Interviewer: How does a binder grip a surface where exposed hydrophobic side chains lie among acidic ones that prefer water? That is the problem at this site on bacterial glycine cleavage system H protein.

Target sequence: MNLPKELRYTEEHEWIEKLDGNKVRIGITDHAQSELGDIVFVELPEADAEVTANEPFGSVESVKTVSELYSPVSGKVLEVNAELEESPENVNDSPYGEGWMIVVEMSDPAQYDQLLSAEEYEKSVNS

Starting 65-residue minibinder: SELEELIEEIMLTMMKEFFKALFELLERAESEADKEFIKSMMEAFRGLFREFRAEFNEYKRRKAQ

Folding the sequences together gives this model.
């Protein structure tokens, strides 16, 4: 399973990359994009929107289904990947790279420490 | 099944080609009125896609019974 060790994860299949300061980058895992199939639409919040830990911040739609995206942390959206409007397949092709979704400035950095390691996430997928 | 996989491929191909064309039109649009019309076409097509997916999922559900 392709799970970068330096990332943190949720049971809802989001990955979280720690950036400088209290900023994090968020997307969905390689496992999640594989299970969803070909993604045709990604709905993301606007910059400056507030997100809340464990609440939806957007959605992904595939040819098969719709899945909500849950924020791993609370904070303010600093950046949104605008390329996903034209190229939603980046989520399939490069989930940890060009398939990133939002950057959030955390309002409660302690939430990051509660997220799953790659090993813990892998166990949750395999159980 | 092979039929279900083919239908999924057709749905995906239609979405990719249609939206590719609409985004090219949107980039070339000169007025806000033209941009709004193209965006309304995108929204209408998303609605049609969701209806096709719903019908396809219902078909799959009935077949699995």
């Amino acid at each position: 399973m392709n799970l970068p060790k330096e990332l943190r994860y949720t049971e809802e299949h989001e990955w979280i990359e720690k950036l400088d300061g209290n900023k994090v980058r968020i997307g969905i895992t390689d496992h999640a994009q594989s299970e969803l199939g070909d993604i045709v639409f990604v709905e993301l919040p606007e910059a400056d929107a507030e997100v809340t830990a464990n609440e939806p911040f957007g959605s992904v739609e595939s040819v098969k289904t719709v899945s909500e995206l849950y924020s791993p942390v609370s904070g303010k959206v600093l950046e949104v990947n605008a390329e996903l409007e034209e190229s939603p397949e980046n989520v399939n092709d490069s989930p940890y790279g060009e398939g990133w979704m939002i950057v959030v400035e955390m309002s409660d950095p302690a939430q990051y420490d509660q997220l799953l390691s790659a090993e813990e996430y892998e166990k949750s997928v395999n159980s | 099944s092979e039929l279900e996989e083919l239908i999924e491929e057709i749905m995906l191909t239609m979405m990719k080609e249609f939206f590719k064309a609409l985004f090219e039109l949107l980039e070339r649009a000169e007025s806000e009125a033209d941009k709004e019309f193209i965006k309304s076409m995108m929204e209408a097509f998303r609605g049609l896609f969701r209806e096709f997916r719903a019908e396809f999922n219902e078909y799959k559900r009935r077949k699995a019974q």

Designer: The binder starts with two helices against the target's Val40, Phe41 and Val63, with the acidic Asp38, Glu61, Glu85 and Glu86 nearby. All structures and binding effects here are predictions, not measurements.

Interviewer: What does valine in place of Phe23 do in the binder's first helix?

Designer: It ranks worse. Phe23 rests against the target's Glu85 and Glu86, but the variant cannot be placed reliably, so its contacts offer no explanation.

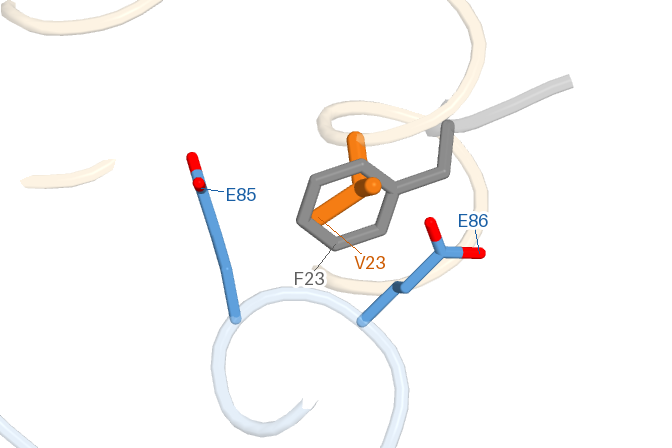
Valine (orange) in place of Phe23 (gray), with target Glu85 and Glu86 (blue). Each close-up shows one of several predicted models, with close polar atoms joined by dashes; the text goes by what most predictions agree on, which may be fewer bonds.

Interviewer: And arginine in place of both Lys16 and Glu27, along that helix?

Designer: The pair comes out ahead in the prediction and is kept. Lys16 had no stable partner, whereas Arg16 hydrogen-bonds to the target's Ile39 backbone. Arg27 turns a repulsion with target Glu86 into a salt bridge. Either substitution, or both, could be responsible.

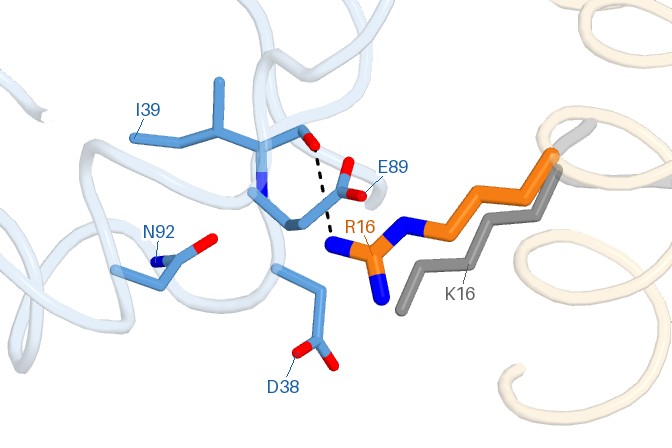
Arginine in place of Lys16, with target Asp38, Ile39, Glu89 and Asn92.

Interviewer: What about alanine in place of Leu12, also in the first helix?

Designer: Computed binding goes up, so alanine stays. Leucine touched the target's Asp38 and Val63; alanine reaches only Asp38, while the binder's Glu8 and Met11 now meet Val63. Less bulk may let the helix settle closer.

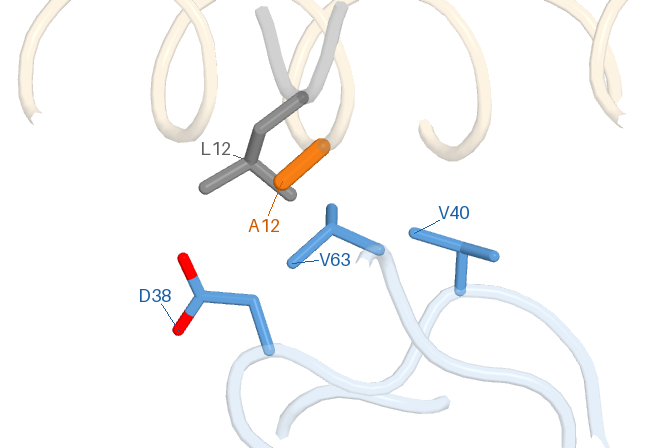
Alanine in place of Leu12, with target Asp38, Val40 and Val63.

Interviewer: Two turns along, methionine in place of Phe19?

Designer: This ranks better, becoming the best design so far. The ring lay against target Phe41, yet methionine holds no lasting contact. Binder Lys20 gains a hydrogen bond to the target's Glu86 backbone, but salt bridges disappear elsewhere, so the contacts don't clearly explain the gain.

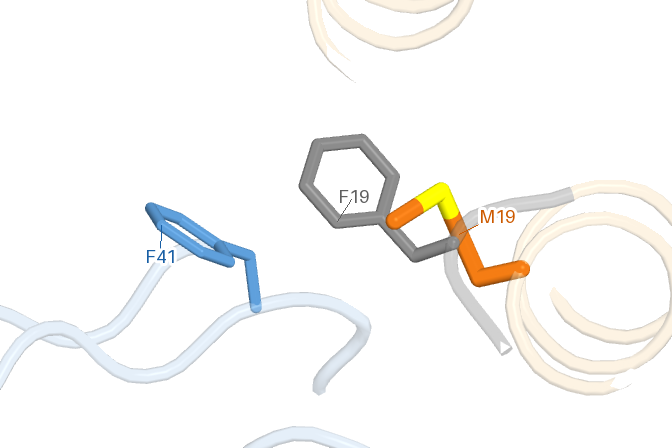
Methionine in place of Phe19, with target Phe41.

Interviewer: How does valine in place of Phe23 fare on this background?

Designer: It comes out behind in the prediction. Valine still touches the target's Glu85 and Glu86, but binder Lys20 loses its backbone hydrogen bond and its salt bridge to target Glu89. The smaller side chain may seat the helix differently.

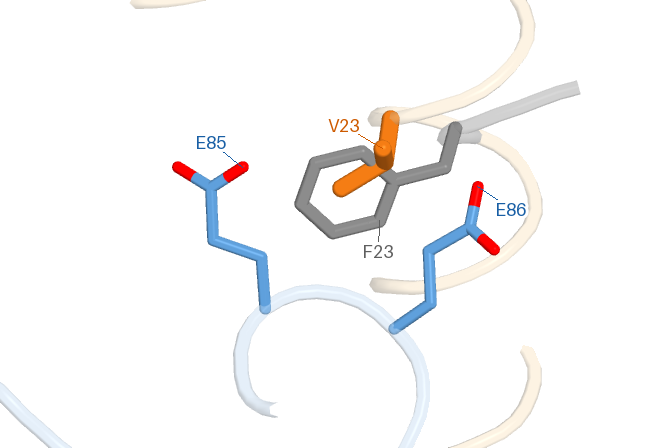
Valine in place of Phe23, with target Glu85 and Glu86.

Interviewer: In the binder's second helix, tyrosine in place of Phe49?

Designer: That is predicted to be harmful. Phenylalanine covers the target's Val40 and Val63, while tyrosine keeps only Val40. The added hydroxyl probably suits this nonpolar patch poorly.

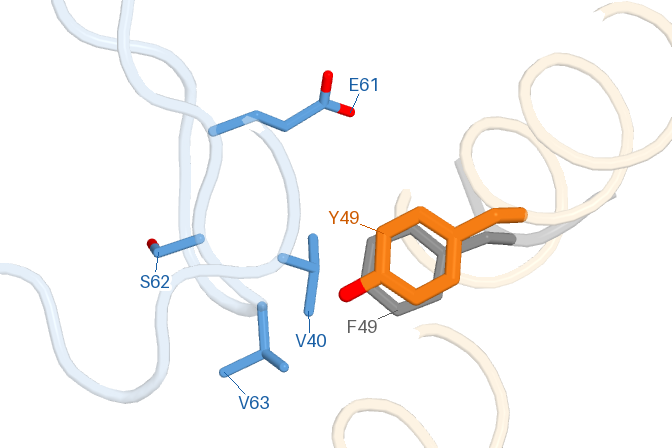
Tyrosine in place of Phe49, with target Val40, Glu61, Ser62 and Val63.

Interviewer: And lysine in place of Met42, on the same helix?

Designer: The variant is less likely to bind, by the model. Methionine had no regular partner, and lysine only grazes target Phe41. A charge beside that ring may be costly, even though binder Arg46 gains salt bridges.

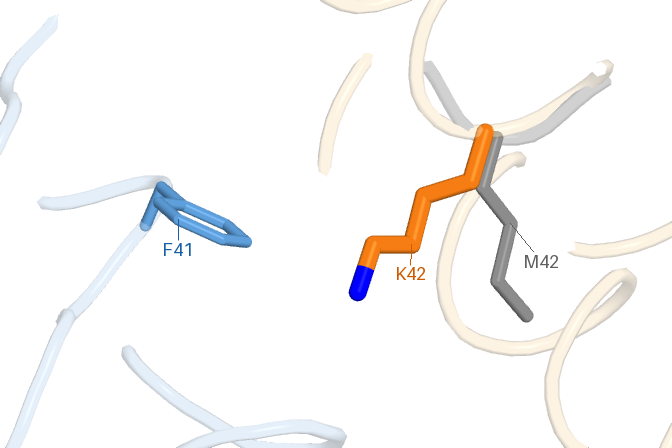
Lysine in place of Met42, with target Phe41.

Interviewer: Back in the first helix, lysine in place of Glu9?

Designer: It ranks about the same and is not kept. Lysine forms a salt bridge with target Asp38 where glutamate had no steady contact. Perhaps the pairing only repays the cost of displacing water.

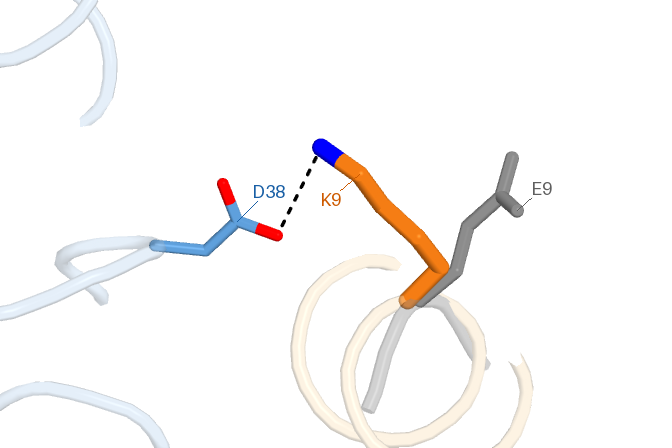
Lysine in place of Glu9, with target Asp38.

Interviewer: What happens with lysine in place of Phe23?

Designer: Computed binding goes down sharply. Lysine touches target Glu85 and hydrogen-bonds to its backbone, but gives up the ring's contact with Glu86 and forms a salt bridge with neither. Binder Lys20 also loses its bonds to the target.

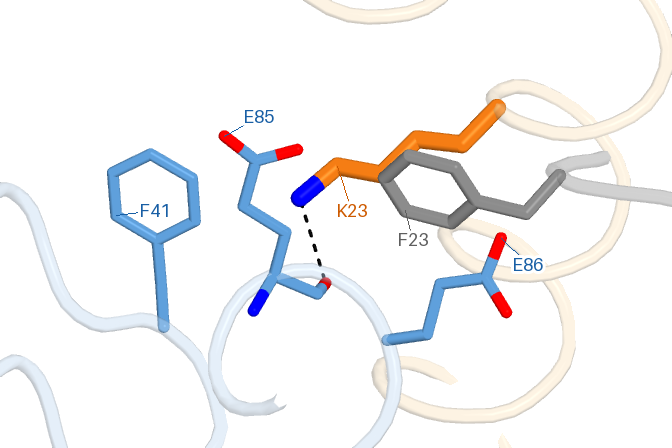
Lysine in place of Phe23, with target Phe41, Glu85 and Glu86.

Interviewer: Suppose lysine in place of Glu9 comes with alanine in place of Ile10?

Designer: Together they are predicted to be harmless, with no gain to carry forward. Lys9 again pairs with target Asp38, and neither side chain at binder position 10 engages the target consistently.

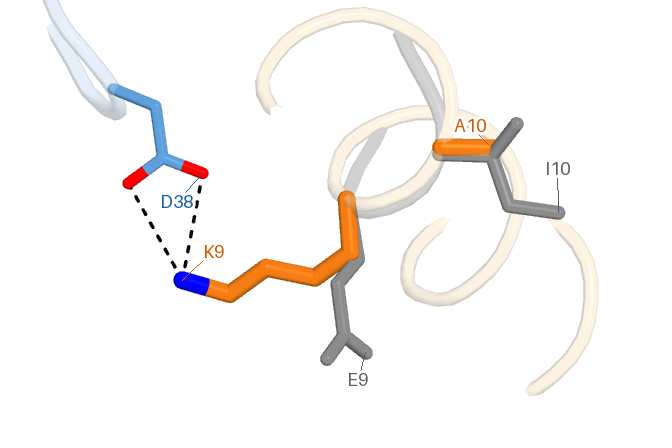
Lysine in place of Glu9 and alanine in place of Ile10, with target Asp38.

Interviewer: And valine in place of Phe23 with lysine in place of Met42?

Designer: The combination ranks worse, as each did alone. Valine retains the ring's partners and Lys42 now leans on target Phe41, but binder Lys20 again loses its backbone hydrogen bond.

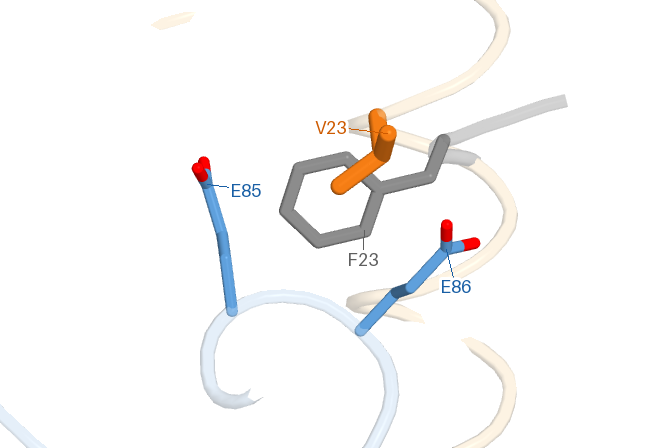
Valine in place of Phe23, with target Glu85 and Glu86.

Interviewer: What about valine in place of Phe23 with glutamate in place of Leu26?

Designer: That comes out behind in the prediction too. Leu26 had no stable contact, whereas Glu26 brings negative charge near target Glu85, and binder Glu24 now sits near target Glu86. Repulsion may contribute, but valine alone already ranks worse.

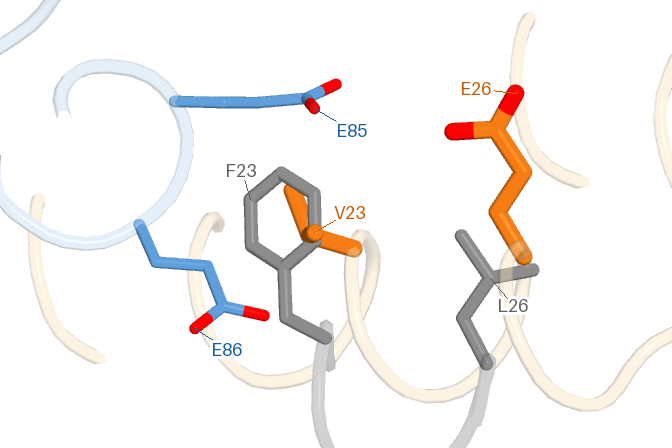
Valine in place of Phe23 and glutamate in place of Leu26, with target Glu85 and Glu86.

Interviewer: How about tyrosine in place of Arg16?

Designer: Computed binding is about unchanged, and arginine stays. Tyrosine preserves the hydrogen bond to the target's Ile39 backbone and the contact with Glu89. It loses a hydrogen bond to target Asn92, but new packing against Ile39, Val40 and Pro88 may compensate.

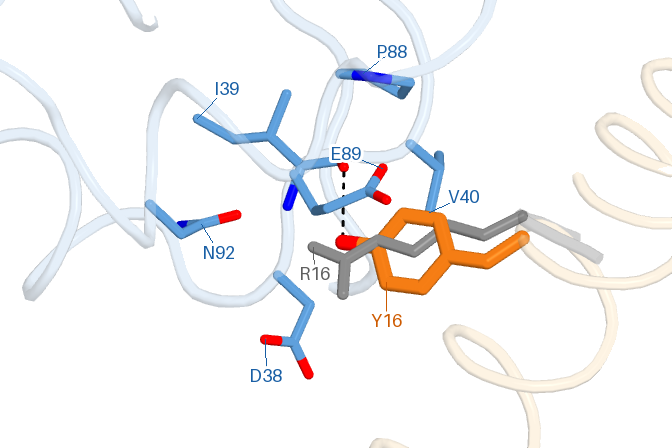
Tyrosine in place of Arg16, with target Asp38, Ile39, Val40, Pro88, Glu89 and Asn92.

Interviewer: And tyrosine in place of Arg53, in the second helix?

Designer: It ranks far worse. Arginine forms a salt bridge with target Glu61, hydrogen-bonds to the Ser62 backbone and lies along the loop from Val63 to Thr65. Tyrosine hydrogen-bonds to Glu61 and touches Val63 but loses the rest, while binder Phe49 leaves both target valines. Arginine's charge and reach seem to anchor this region.

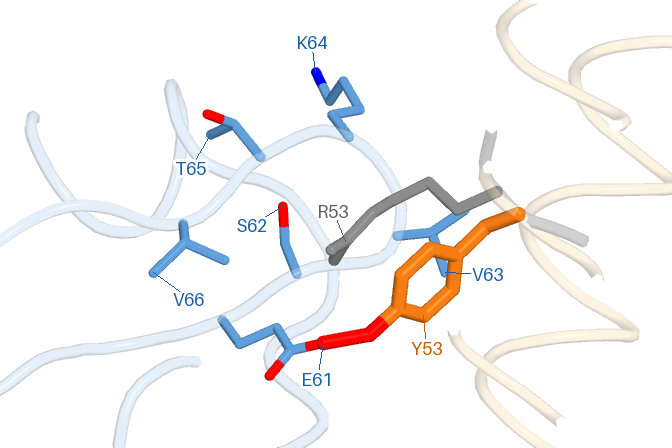
Tyrosine in place of Arg53, with target Glu61 through Val66.

Interviewer: What of lysine in place of Glu9 with alanine in place of the binder's Ser40?

Designer: The prediction comes out level, so neither is adopted. The salt bridge to target Asp38 returns, while neither serine nor alanine at that second-helix position holds a target contact.

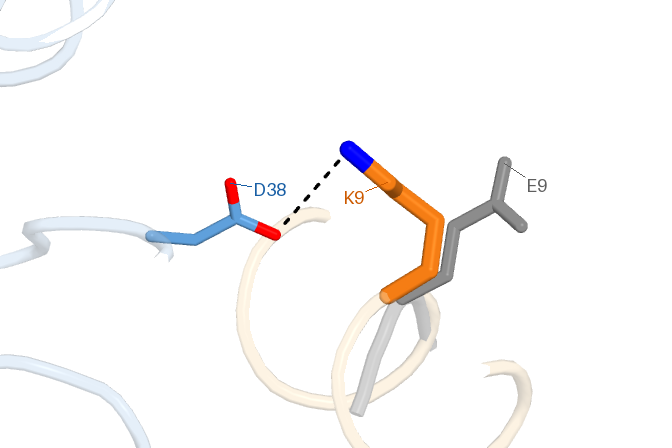
Lysine in place of Glu9, with target Asp38.

Interviewer: How does arginine in place of Phe23 fare?

Designer: By the model, it is much less likely to bind. Like lysine, it bonds to the target's Glu85 backbone but loses Glu86, and binder Lys20 lets go. Despite the acidic neighbours, this spot apparently prefers a broad, neutral ring.

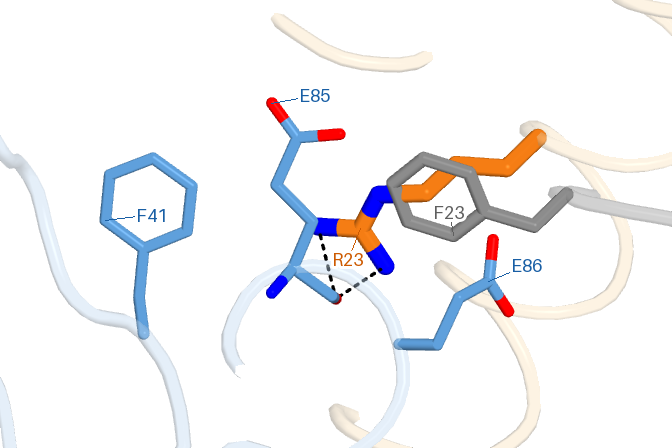
Arginine in place of Phe23, with target Phe41, Glu85 and Glu86.

Interviewer: And lysine in place of Arg16?

Designer: Computed binding goes down. Lysine keeps the charge and still touches target Glu89, but loses the hydrogen bonds to Ile39 and Asn92. Since binder Arg27 remains, this isolates a contribution from Arg16. Tyrosine's level result suggests that reaching the Ile39 backbone matters more than charge.

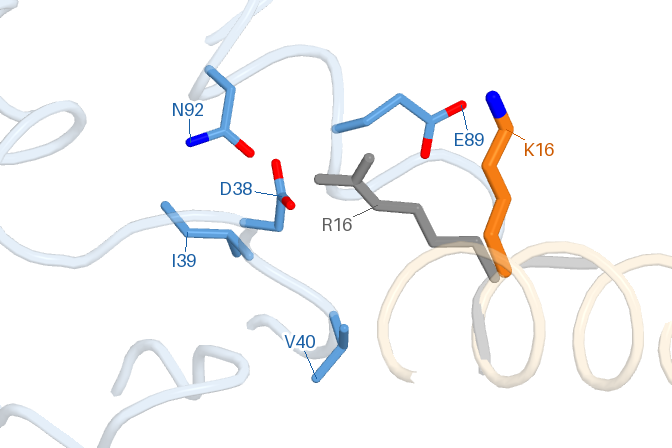
Lysine in place of Arg16, with target Asp38, Ile39, Val40, Glu89 and Asn92.

Interviewer: Which design is best overall?

Designer: The one carrying Ala12, Arg16, Met19 and Arg27. It ranks far better than the start, and its interface is predicted with confidence.

Final sequence: SELEELIEEIMATMMREFMKALFELLRRAESEADKEFIKSMMEAFRGLFREFRAEFNEYKRRKAQ

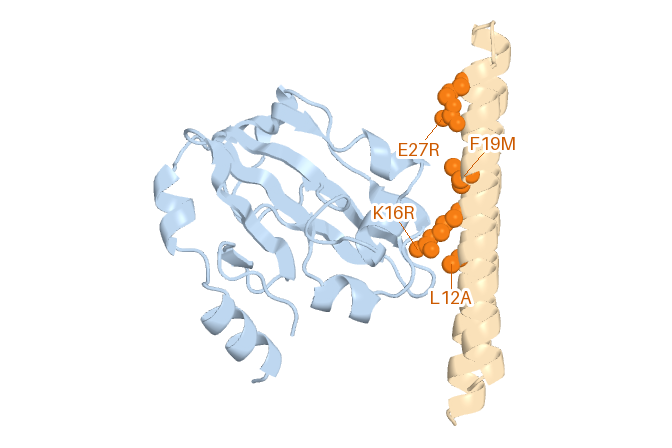
The whole final complex, with the target pale blue, the binder pale orange and side chains that differ from the start as orange spheres.

Interviewer: What does this target want from a binder?

Designer: On the binder's first helix, the predictions favor a small residue at 12, a long hydrogen-bond donor at 16 that reaches the target's Ile39 backbone, methionine over phenylalanine at 19, and phenylalanine at 23. Lys20 and Arg27 pair with the target's Glu89 and Glu86, though neither is varied alone. On the second helix, they favor a nonpolar ring at 49 over target Val40 and Val63, and arginine at 53 for target Glu61 and the adjoining loop.

They disfavor valine or a positive charge at binder position 23, lysine at 16 or 42, and tyrosine at 49 or 53. An extra salt bridge from position 9 brings no predicted gain. Even on this acidic surface, positive charge appears to help only where the side chain also fits.